# An antibody against the phenylalanine loop of a DUF2577 family protein

The most distinctive feature of this site is a phenylalanine in a loop, with a glutamate close before it and a run of acidic residues just after. The target is a DUF2577 family protein from Cellulosilyticum, and the binder is an antibody Fv with a heavy chain (HC) and a light chain (LC). All structures and binding outcomes here are the output of a structure prediction model; nothing was measured.

Target sequence: MINNPYNGILSIIKQQNNTSSPAVVIGKVISNNPLSVSIGELFLDREDLMVNENIKGFNQGDTLAMVPTSNKQKYIILCKVVNL

Starting binder, HC then LC: VH: QVQLQQSDAELVKPGASVKISCKASGYNFTFFAMHWVKQKPEQGLEWIGYILPENGDTKYNEKFKGKATLTADKSSSTAYMQLNSLTSEDSAVYFCKMIAQGYWGQGTTLTVSS VL: DIVMTQSQKFMSTSLGNRVSVTCKASQNVYKRLAWFQQKPGQSPKTLIYSAHKRASGVPDRFTGSGSGTDFTLTINNVQSEDLAEYFCQQYDEAPHTFGGGTKLEIK

The two are predicted to dock like this:
Amino acid sequence: MINNPYNGILSIIKQQNNTSSPAVVIGKVISNNPLSVSIGELFLDREDLMVNENIKGFNQGDTLAMVPTSNKQKYIILCKVVNL
Amino acid sequence: QVQLQQSDAELVKPGASVKISCKASGYNFTFFAMHWVKQKPEQGLEWIGYILPENGDTKYNEKFKGKATLTADKSSSTAYMQLNSLTSEDSAVYFCKMIAQGYWGQGTTLTVSS
Amino acid sequence: DIVMTQSQKFMSTSLGNRVSVTCKASQNVYKRLAWFQQKPGQSPKTLIYSAHKRASGVPDRFTGSGSGTDFTLTINNVQSEDLAEYFCQQYDEAPHTFGGGTKLEIK
């Protein structure tokens, strides 16, 4: 019925809060086909990334809210963000 | 055609300060951290730290806190490293480095001589 | 600090041979490891990042492998231009420490 991406995000946050503080990091889209992202000191490509399936697409320069998996082998793209 | 062009070699006396520049071209300067690395022939490579040019945030190797200060100027796409209170142990080649593409500057040789 | 150890300081080989340079991390750095080549009088050049991914323009005879704490740079069909020093570096956590280097000599 309704695709609610915020329920997916809330589940991730709740799971992380049960063990430690969330480690949300800000990423920058470097290229969009194939997708690559910089999170400051790290360069991430397709094998490093998991994506919220409800995101319609990415543009170079987009700012992303992201979290690492518990073993830090992947980073989950939660949503695009903007400064107001 | 990414290029990191560093400032010229420096010969300075102990106790002085020096500011090494690294001008970036061929990519969006604000997308990537700029790292700094020290190389001495017999002591290998040491990571000094990085700066995020977009907002000025830095991370330092503890060994270089108080010795090195990293800054960046977005309008000129130039990163800077200032080294203070120089001693002969600071004589080395210093590199800037863009981590995502692995591009290195050409190096800046610093000689501290009494 | 994470200590990166390259136990082989010097290696000698012949043209066409296969050589492996090893690097050991004092703790798990996942795949956040890079290999650099530095020829005499030059700045370093990135060969491998993310433990196994070749940087742009790097010949496919250079391969990276390893997991957890043990990493290997393999050079197949060694060429005369491969005379260089090879360094590993971890970038999982600051400080982003380097290995001590391995000098490759070609007979």
């Amino acid at each position: 019925m309704i695709n609610n991406p915020y329920n997916g995000i809330l589940s991730i946050i709740k799971q992380q809060n049960n063990t430690s503080s969330p480690a949300v990091v800000i990423g920058k889209v470097i290229s969009n086909n194939p997708l690559s992202v910089s999170i400051g000191e790290l360069f991430l490509d397709r094998e490093d990334l998991m994506v919220n399936e409800n995101i319609k697409g990415f543009n170079q320069g987009d700012t992303l809210a992201m979290v690492p998996t518990s073993n830090k082998q992947k980073y989950i793209i939660l949503c695009k963000v903007v400064n107001l | 055609q990414v290029q990191l062009q560093q400032s010229d070699a420096e010969l300075v006396k102990p106790g002085a300060s020096v500011k090494i520049s690294c001008k970036a071209s061929g990519y969006n300067f604000t997308f990537f951290a700029m790292h700094w690395v020290k190389q001495k022939p017999e002591q290998g490579l040491e990571w000094i730290g990085y700066i995020l040019p977009e907002n000025g945030d830095t991370k330092y190797n503890e060994k270089f806190k108080g010795k090195a200060t990293l800054t960046a100027d977005k309008s000129s796409s130039t990163a800077y490293m200032q080294l203070n209170s120089l001693t002969s142990e600071d004589s080395a080649v210093y590199f800037c480095k863009m981590i995502a593409q692995g591009y290195w500057g050409q190096g800046t040789t610093l000689t501290v001589s009494s | 600090d994470i200590v990166m150890t390259q136990s082989q300081k010097f290696m000698s080989t012949s043209l066409g041979n296969r050589v492996s340079v090893t690097c050991k991390a004092s703790q798990n750095v996942y795949k956040r490891l890079a290999w650099f080549q530095q020829k005499p009088g030059q700045s370093p050049k990135t060969l491998i990042y993310s433990a196994h991914k070749r940087a742009s323009g790097v010949p496919d005879r250079f391969t990276g492998s390893g997991s957890g704490t043990d990493f290997t740079l393999t050079i197949n069909n060694v060429q005369s231009e491969d005379l260089a020093e090879y360094f590993c570096q971890q970038y999982d956590e600051a400080p982003h420490t380097f290995g001590g280097g391995t000098k490759l000599e070609i007979k």

Numbering runs sequentially along each chain. Residues marked HC or LC belong to the binder; unmarked ones belong to the target.

The phenylalanine is F43, in the loop G40 to D45. In the starting model, HC sits over K28, I30, S38, G40 and E41. LC reaches L42, the acidic D45, E47 and D48, and the N71 to K72 loop. Each variant below is compared with the reference, meaning the best design so far.

## Around E41 and the neighbouring loops

Q: Does the HC A33P + HC L52D + LC Y30P variant weaken or strengthen the association of the binder with the target?

A: Weakens it, by a large margin in the prediction, so the reference stays. HC A33 (CDR-H1) packs on E41, HC L52 (CDR-H2) on G40, and LC Y30 (CDR-L1) on N71 and K72. The variant has no reliable modelled pose, so its new contacts can't be read. The acid at HC 52 may sit poorly near E41, but three swaps came together and none can be singled out.

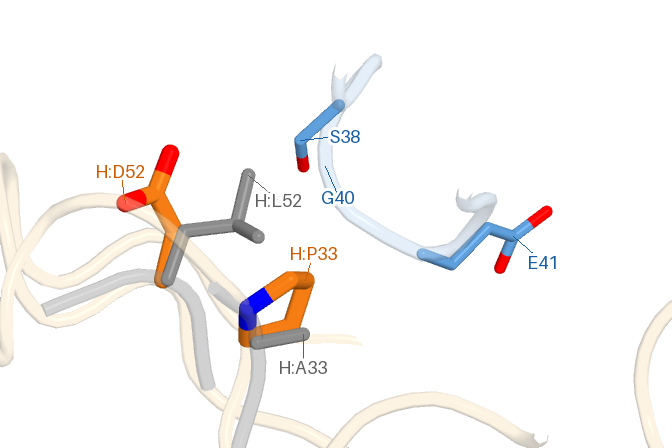
HC A33P and HC L52D laid onto the earlier design's pose, with target residues S38, G40 and E41; old side chains are gray, new ones orange and target residues blue. Here and below, any dashes link polar atoms that lie close in one sampled model; a bond that most other predictions lack is treated as absent in the text.

Q: Predict the outcome of LC Y49R on complex formation with the target.

A: Complex formation is predicted to be disfavoured, and the reference is kept. LC Y49, a framework residue, makes only slight contact with F43 and D45. The arginine packs on F43 and forms a salt bridge with D45, which looks like a gain on paper. The contacts don't explain the loss.

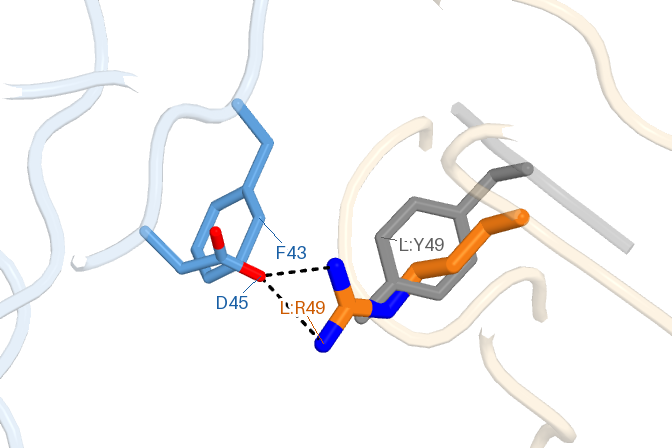
LC Y49R with target residues F43 and D45.

Q: Does HC H35K + HC Y50R + LC Y30S improve binding to the target?

A: No, it is predicted to make binding much worse, and the reference is unchanged. HC H35 (CDR-H1) grazes E41, HC Y50 (CDR-H2) packs on it, and LC Y30 packs on N71 and K72. No dependable pose emerges for the variant. Serine is too small to replace the tyrosine's aromatic surface, which may contribute, though the three swaps can't be separated.

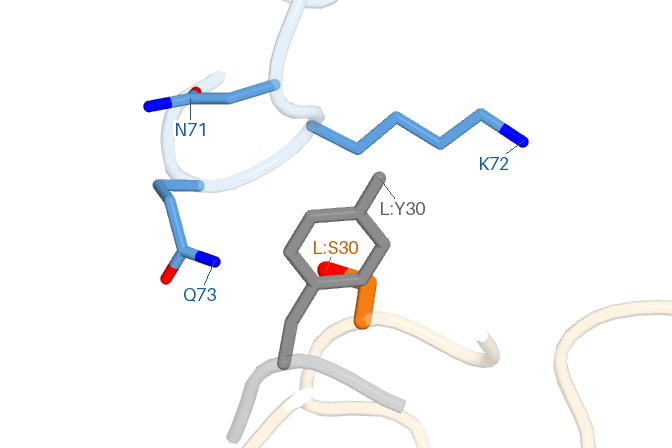
LC Y30S with target residues N71, K72 and Q73.

Q: Is complex formation with the target favoured or disfavoured by HC Y50W + LC Y49K?

A: Strongly disfavoured, according to the model; the reference holds. HC Y50 packs on E41 and LC Y49 lightly touches F43 and D45, but the variant's own pose is too uncertain to interpret. Tryptophan is larger than tyrosine and may fit less well beside E41. The lysine changes at the same time, so the blame can't be assigned.

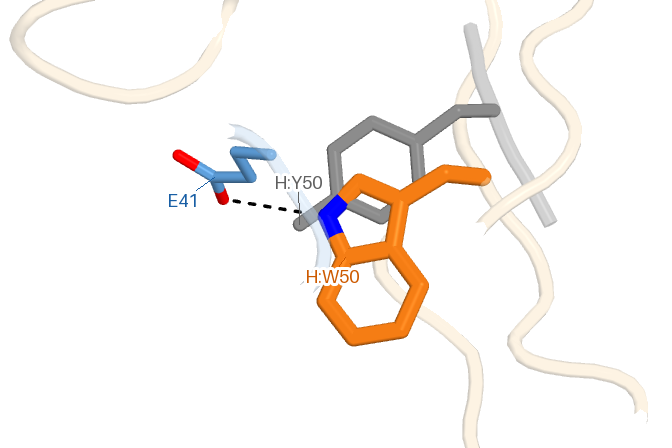
HC Y50W with target residue E41.

## CDR-H3 and F43

Q: Verdict on HC Q101M?

A: Detrimental, in the prediction, and the reference stays. HC Q101 (CDR-H3) has no lasting target contact, whereas the methionine packs on F43. HC I99 also gains packing on L42, and LC Y30 a hydrogen bond to the backbone of N71. In exchange, HC F32 stops packing on S38 and LC K53 loses its salt bridge with D48. Those losses may outweigh the new nonpolar contact.

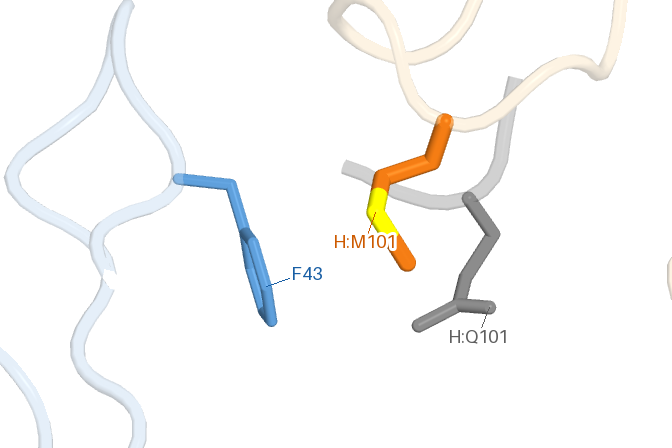
HC Q101M with target residue F43.

Q: What's HC H35R + LC R32E likely to do to binding?

A: Likely diminish it, and heavily; the reference is retained. HC H35 only brushes E41, while LC R32 (CDR-L1) packs on K72 and hydrogen-bonds to its backbone. The variant yields no trustworthy pose. LC R32E reverses a charge and shortens the side chain, which may cost that anchor, but HC H35R could equally be responsible.

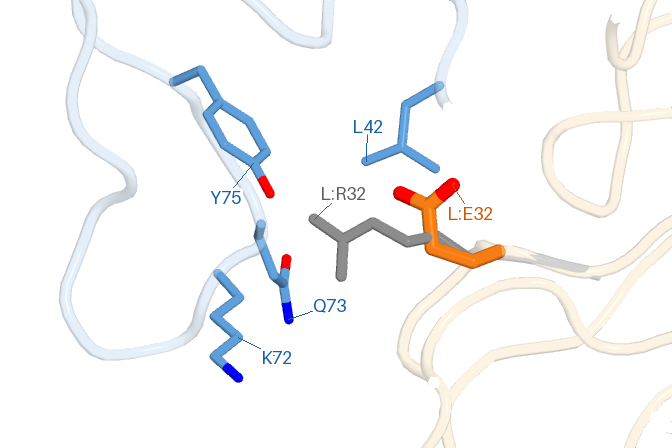
LC R32E laid onto the earlier design's pose, with target residues L42, K72, Q73 and Y75.

Q: Does the HC E54H + HC A100Y variant weaken or strengthen the association of the binder with the target?

A: Weakens it, the model predicts, and the reference carries on. HC E54 (CDR-H2) forms a salt bridge with K28; the histidine makes no stable contact. HC A100 (CDR-H3) starts without one, and its tyrosine packs on F43. Losing the charge pair may cost more than the aromatic contact returns, though the swaps were not tested apart.

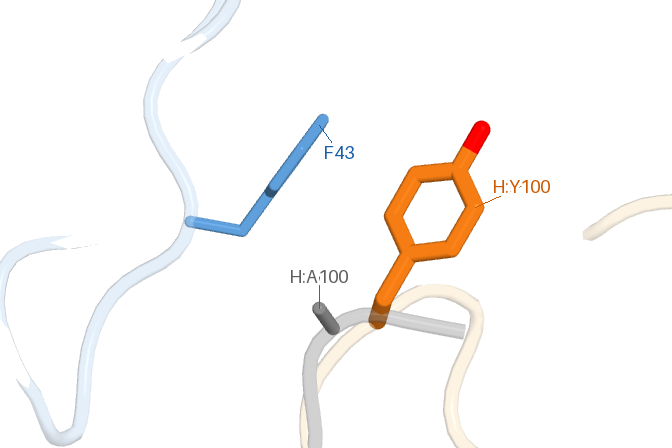
HC A100Y with target residue F43.

Q: Predict the outcome of HC A33N + HC Y50H on complex formation with the target.

A: Complex formation is predicted to be disfavoured, so the reference remains. HC A33 and HC Y50 both pack on E41. HC N33 hydrogen-bonds to E41 instead, as HC H35 now does, but HC H50 hardly meets it and HC L52 loses its packing on G40. The new polar contacts may not repay the lost packing; the two swaps share the result.

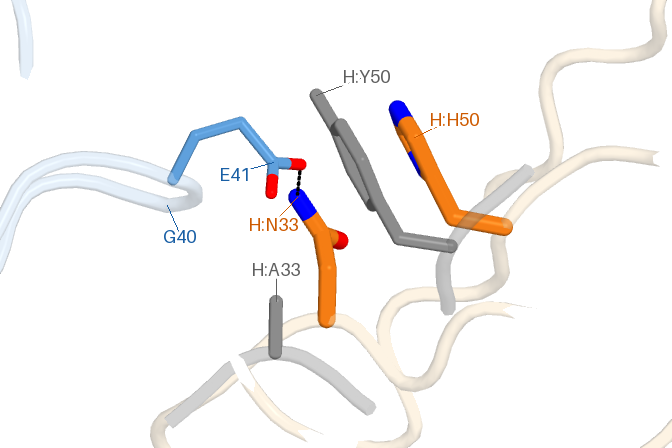
HC A33N and HC Y50H with target residues G40 and E41.

Q: Does HC A100E + HC Q101M + LC H52K improve binding to the target?

A: Yes, by prediction, and this variant becomes the new reference. HC E100 hydrogen-bonds to the backbone of F43 and HC M101 packs on F43, where neither original residue had a firm contact. LC H52 (CDR-L2) gives up a hydrogen bond to E47, and LC K52 finds no steady partner. LC Y30 and LC R32 also lose packing on K72. HC Q101M alone was predicted to hurt the starting design, so its partners or the combination must matter.

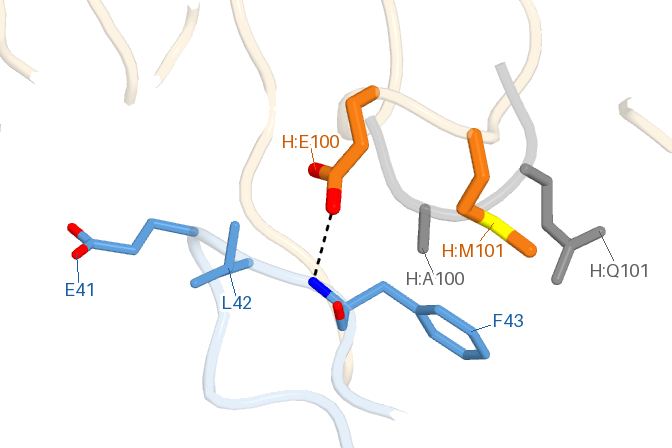
HC A100E and HC Q101M, with the old binder laid onto the new pose and target residues E41, L42 and F43.

## CDR-L1, the acidic stretch and the far loop

Q: Is complex formation with the target favoured or disfavoured by HC I99P + LC K31R?

A: Favoured, in the model's estimate, and the variant is the new reference. HC I99 packs on E41 and F43; HC P99 keeps only E41. LC K31 (CDR-L1) forms a salt bridge with D48, and LC R31 forms them with both E47 and D48. The broader charge pairing may help, but the proline arrived with it.

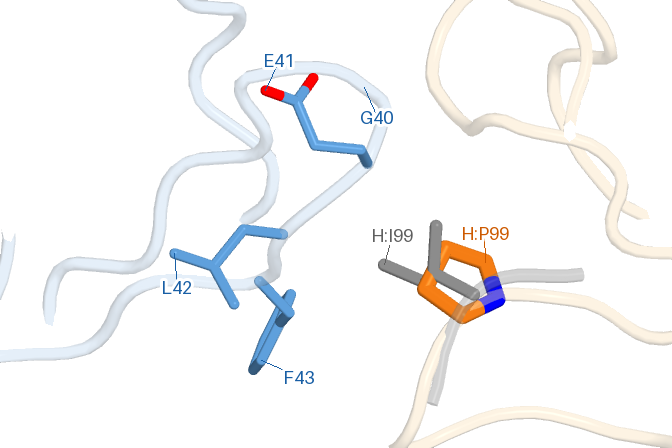
HC I99P with target residues G40, E41, L42 and F43.

Q: Verdict on LC Y30F + LC R32S?

A: Detrimental, with a large predicted loss; the reference stands. LC F30 still packs on N71 but no longer on Q73. LC R32 in the reference packs on L42 and Q73, pairs with D48, and hydrogen-bonds to Q73 and to the backbones of K72 and Q73. LC S32 keeps none of this. New contacts appear, including a salt bridge from LC D92 to K72. Serine's lack of charge and reach is a plausible cause, though not an isolated one.

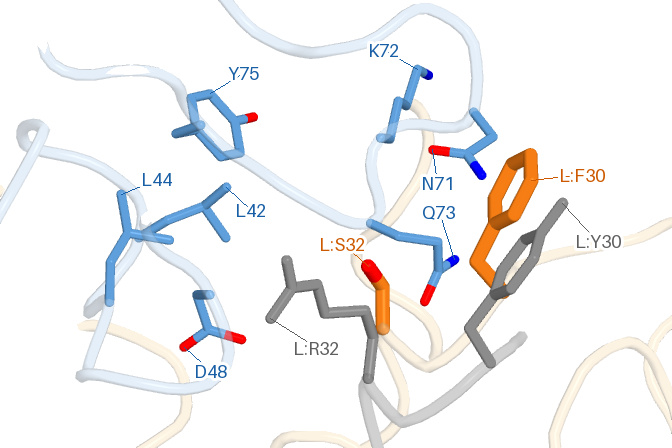
LC R32S and LC Y30F with target residues L42, L44, D48, N71, K72, Q73 and Y75.

Q: What's HC Y50K + LC R32F likely to do to binding?

A: Likely diminish it, so the reference is kept. HC K50 still packs on E41 and adds a salt bridge to it. LC F32 packs on L42 and K72 but loses the arginine's salt bridge with D48 and its hydrogen bonds. HC A33 also leaves E41, and HC L52 leaves G40. Phenylalanine can't replace the arginine's charge, which may matter here, but the paired swap clouds the reading.

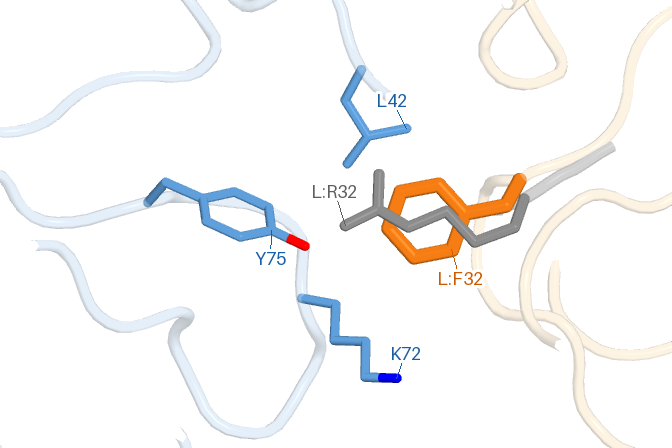
LC R32F, with the old binder laid onto the new pose and target residues L42, K72 and Y75.

Q: Does the HC F32H + LC D92S variant weaken or strengthen the association of the binder with the target?

A: Does neither, as far as the model can tell, and the reference is unchanged. HC F32 (CDR-H1) packs on I30 and S38; HC H32 keeps I30 and hydrogen-bonds to S38. LC D92 (CDR-L3) hydrogen-bonds to Q73, a contact the serine drops. Histidine is still aromatic, which may explain why it is tolerated, though one swap could be masking the other.

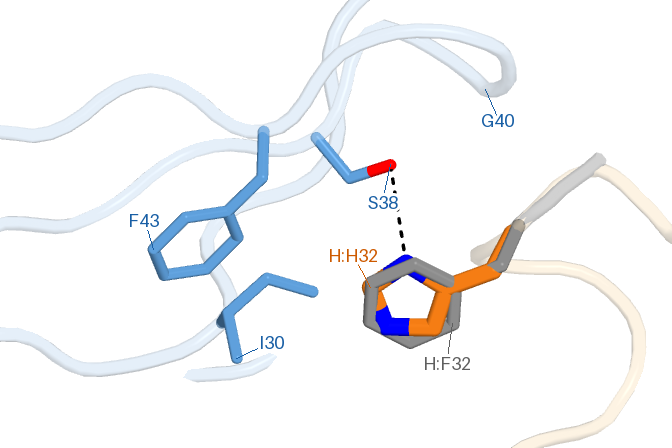
HC F32H with target residues I30, S38, G40 and F43.

## Back to the heavy-chain loops, then CDR-L3

Q: Predict the outcome of HC E100W + HC M101Y on complex formation with the target.

A: Complex formation is predicted to be strongly disfavoured, and the reference stays. HC E100 packs on L42 and hydrogen-bonds to the backbone of F43. HC W100 packs on E41, L42 and F43 without that bond, while HC Y101 keeps the packing on F43. HC A33 loses its backbone hydrogen bond with G40, and it and HC P99 stop packing on E41. The bulkier aromatics may disturb these neighbours; the pair can't be split.

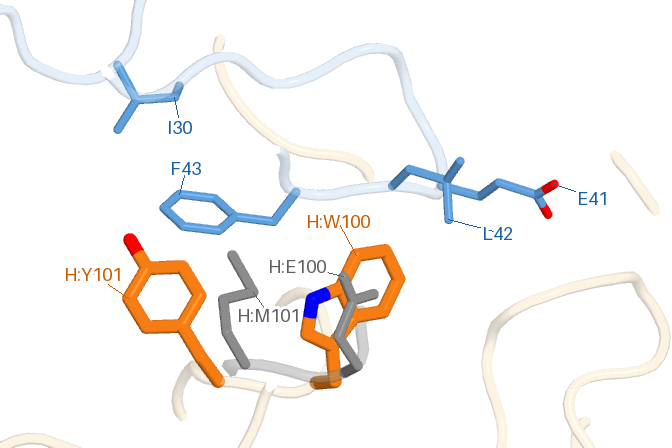
HC E100W and HC M101Y with target residues I30, E41, L42 and F43.

Q: Does HC L52E + HC E100A improve binding to the target?

A: No, it is predicted to make binding much worse, and the reference holds. HC E52 barely meets G40, where the leucine packed. HC A100 only skims E41, so the hydrogen bond to the F43 backbone is gone. HC A33's backbone bond with G40 and LC R32's salt bridge with D48 vanish too. Alanine has no polar group to replace the glutamate's, a likely part of the loss, but HC L52E shares it.

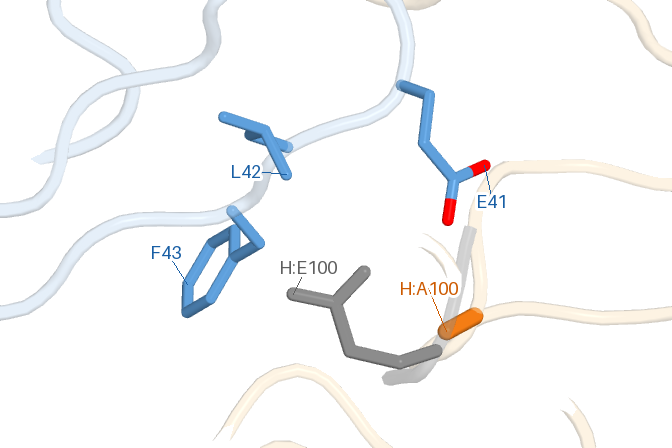
HC E100A with target residues E41, L42 and F43.

Q: Is complex formation with the target favoured or disfavoured by HC L52Y?

A: Neither; formation is predicted to be unaffected, and the reference is retained. HC Y52 packs on I39 as well as G40, HC A33 picks up packing on G40, and HC E54 forms a salt bridge with K28. Tyrosine, like leucine, offers an uncharged packing surface, which may be why it is accepted. The contacts don't show why the extras bring no gain.

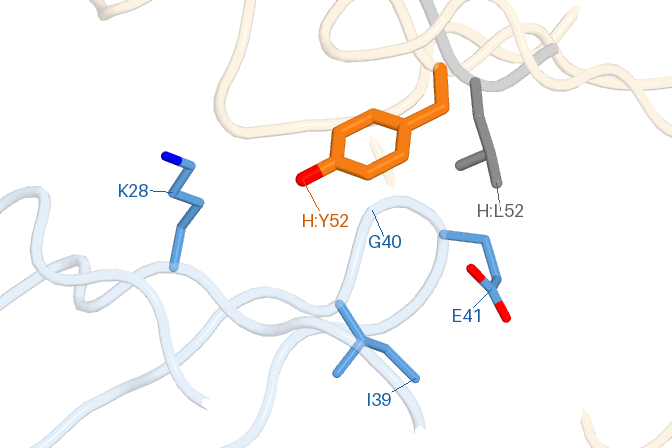
HC L52Y with target residues K28, I39, G40 and E41.

Q: Verdict on LC D92V?

A: Beneficial, by the model's prediction, and it becomes the new reference. LC D92 hydrogen-bonds to Q73, while LC V92 merely grazes it. HC P99 also loses its packing on E41, and LC R32 its hydrogen bond to the K72 backbone. With contacts only lost, the interface doesn't explain the gain.

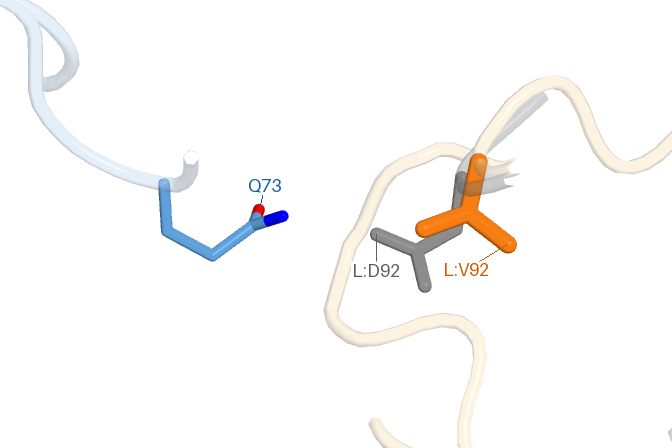
LC D92V with target residue Q73.

The LC D92V variant is the best design overall, predicted to bind far better than the starting one. It carries HC I99P, HC A100E, HC Q101M, LC K31R, LC H52K and LC D92V.

Final binder, HC then LC: VH: QVQLQQSDAELVKPGASVKISCKASGYNFTFFAMHWVKQKPEQGLEWIGYILPENGDTKYNEKFKGKATLTADKSSSTAYMQLNSLTSEDSAVYFCKMPEMGYWGQGTTLTVSS VL: DIVMTQSQKFMSTSLGNRVSVTCKASQNVYRRLAWFQQKPGQSPKTLIYSAKKRASGVPDRFTGSGSGTDFTLTINNVQSEDLAEYFCQQYVEAPHTFGGGTKLEIK

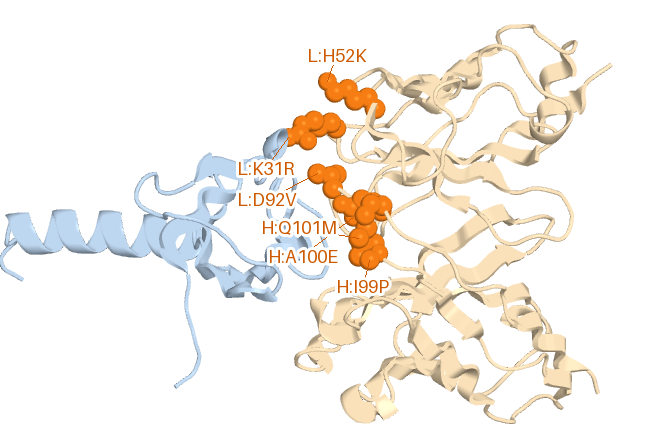
The whole final complex, with the target pale blue, the binder pale orange and the side chains that differ from the start as orange spheres.

## What this target wants from a binder

The predictions favor a heavy chain that packs closely around G40 to F43. HC Y50 is best left as tyrosine: every replacement sat in a losing variant, though always with a partner. HC 52 suits an uncharged packing side chain, leucine or tyrosine, and both variants with an acid there lost heavily. At HC 100, glutamate bonding to the F43 backbone belongs to the best design, while variants with tyrosine, tryptophan or alanine fared worse. Methionine at HC 101 packs on F43, but it helped only in company.

On the light chain, the predictions favor basic residues facing D45, E47 and D48: LC R31, LC R32 and LC K53, the last never varied. Glutamate, serine and phenylalanine at LC 32 all came in losing variants. An aromatic at LC 30 is not enough by itself, since the variant with phenylalanine also lost; tyrosine is the safe choice. LC Y49 is best kept, and LC 92 does well with valine.

The main things to avoid are acids at HC 52, loss of the arginine at LC 32, and trusting a new contact with F43 or E41 to mean a better binder.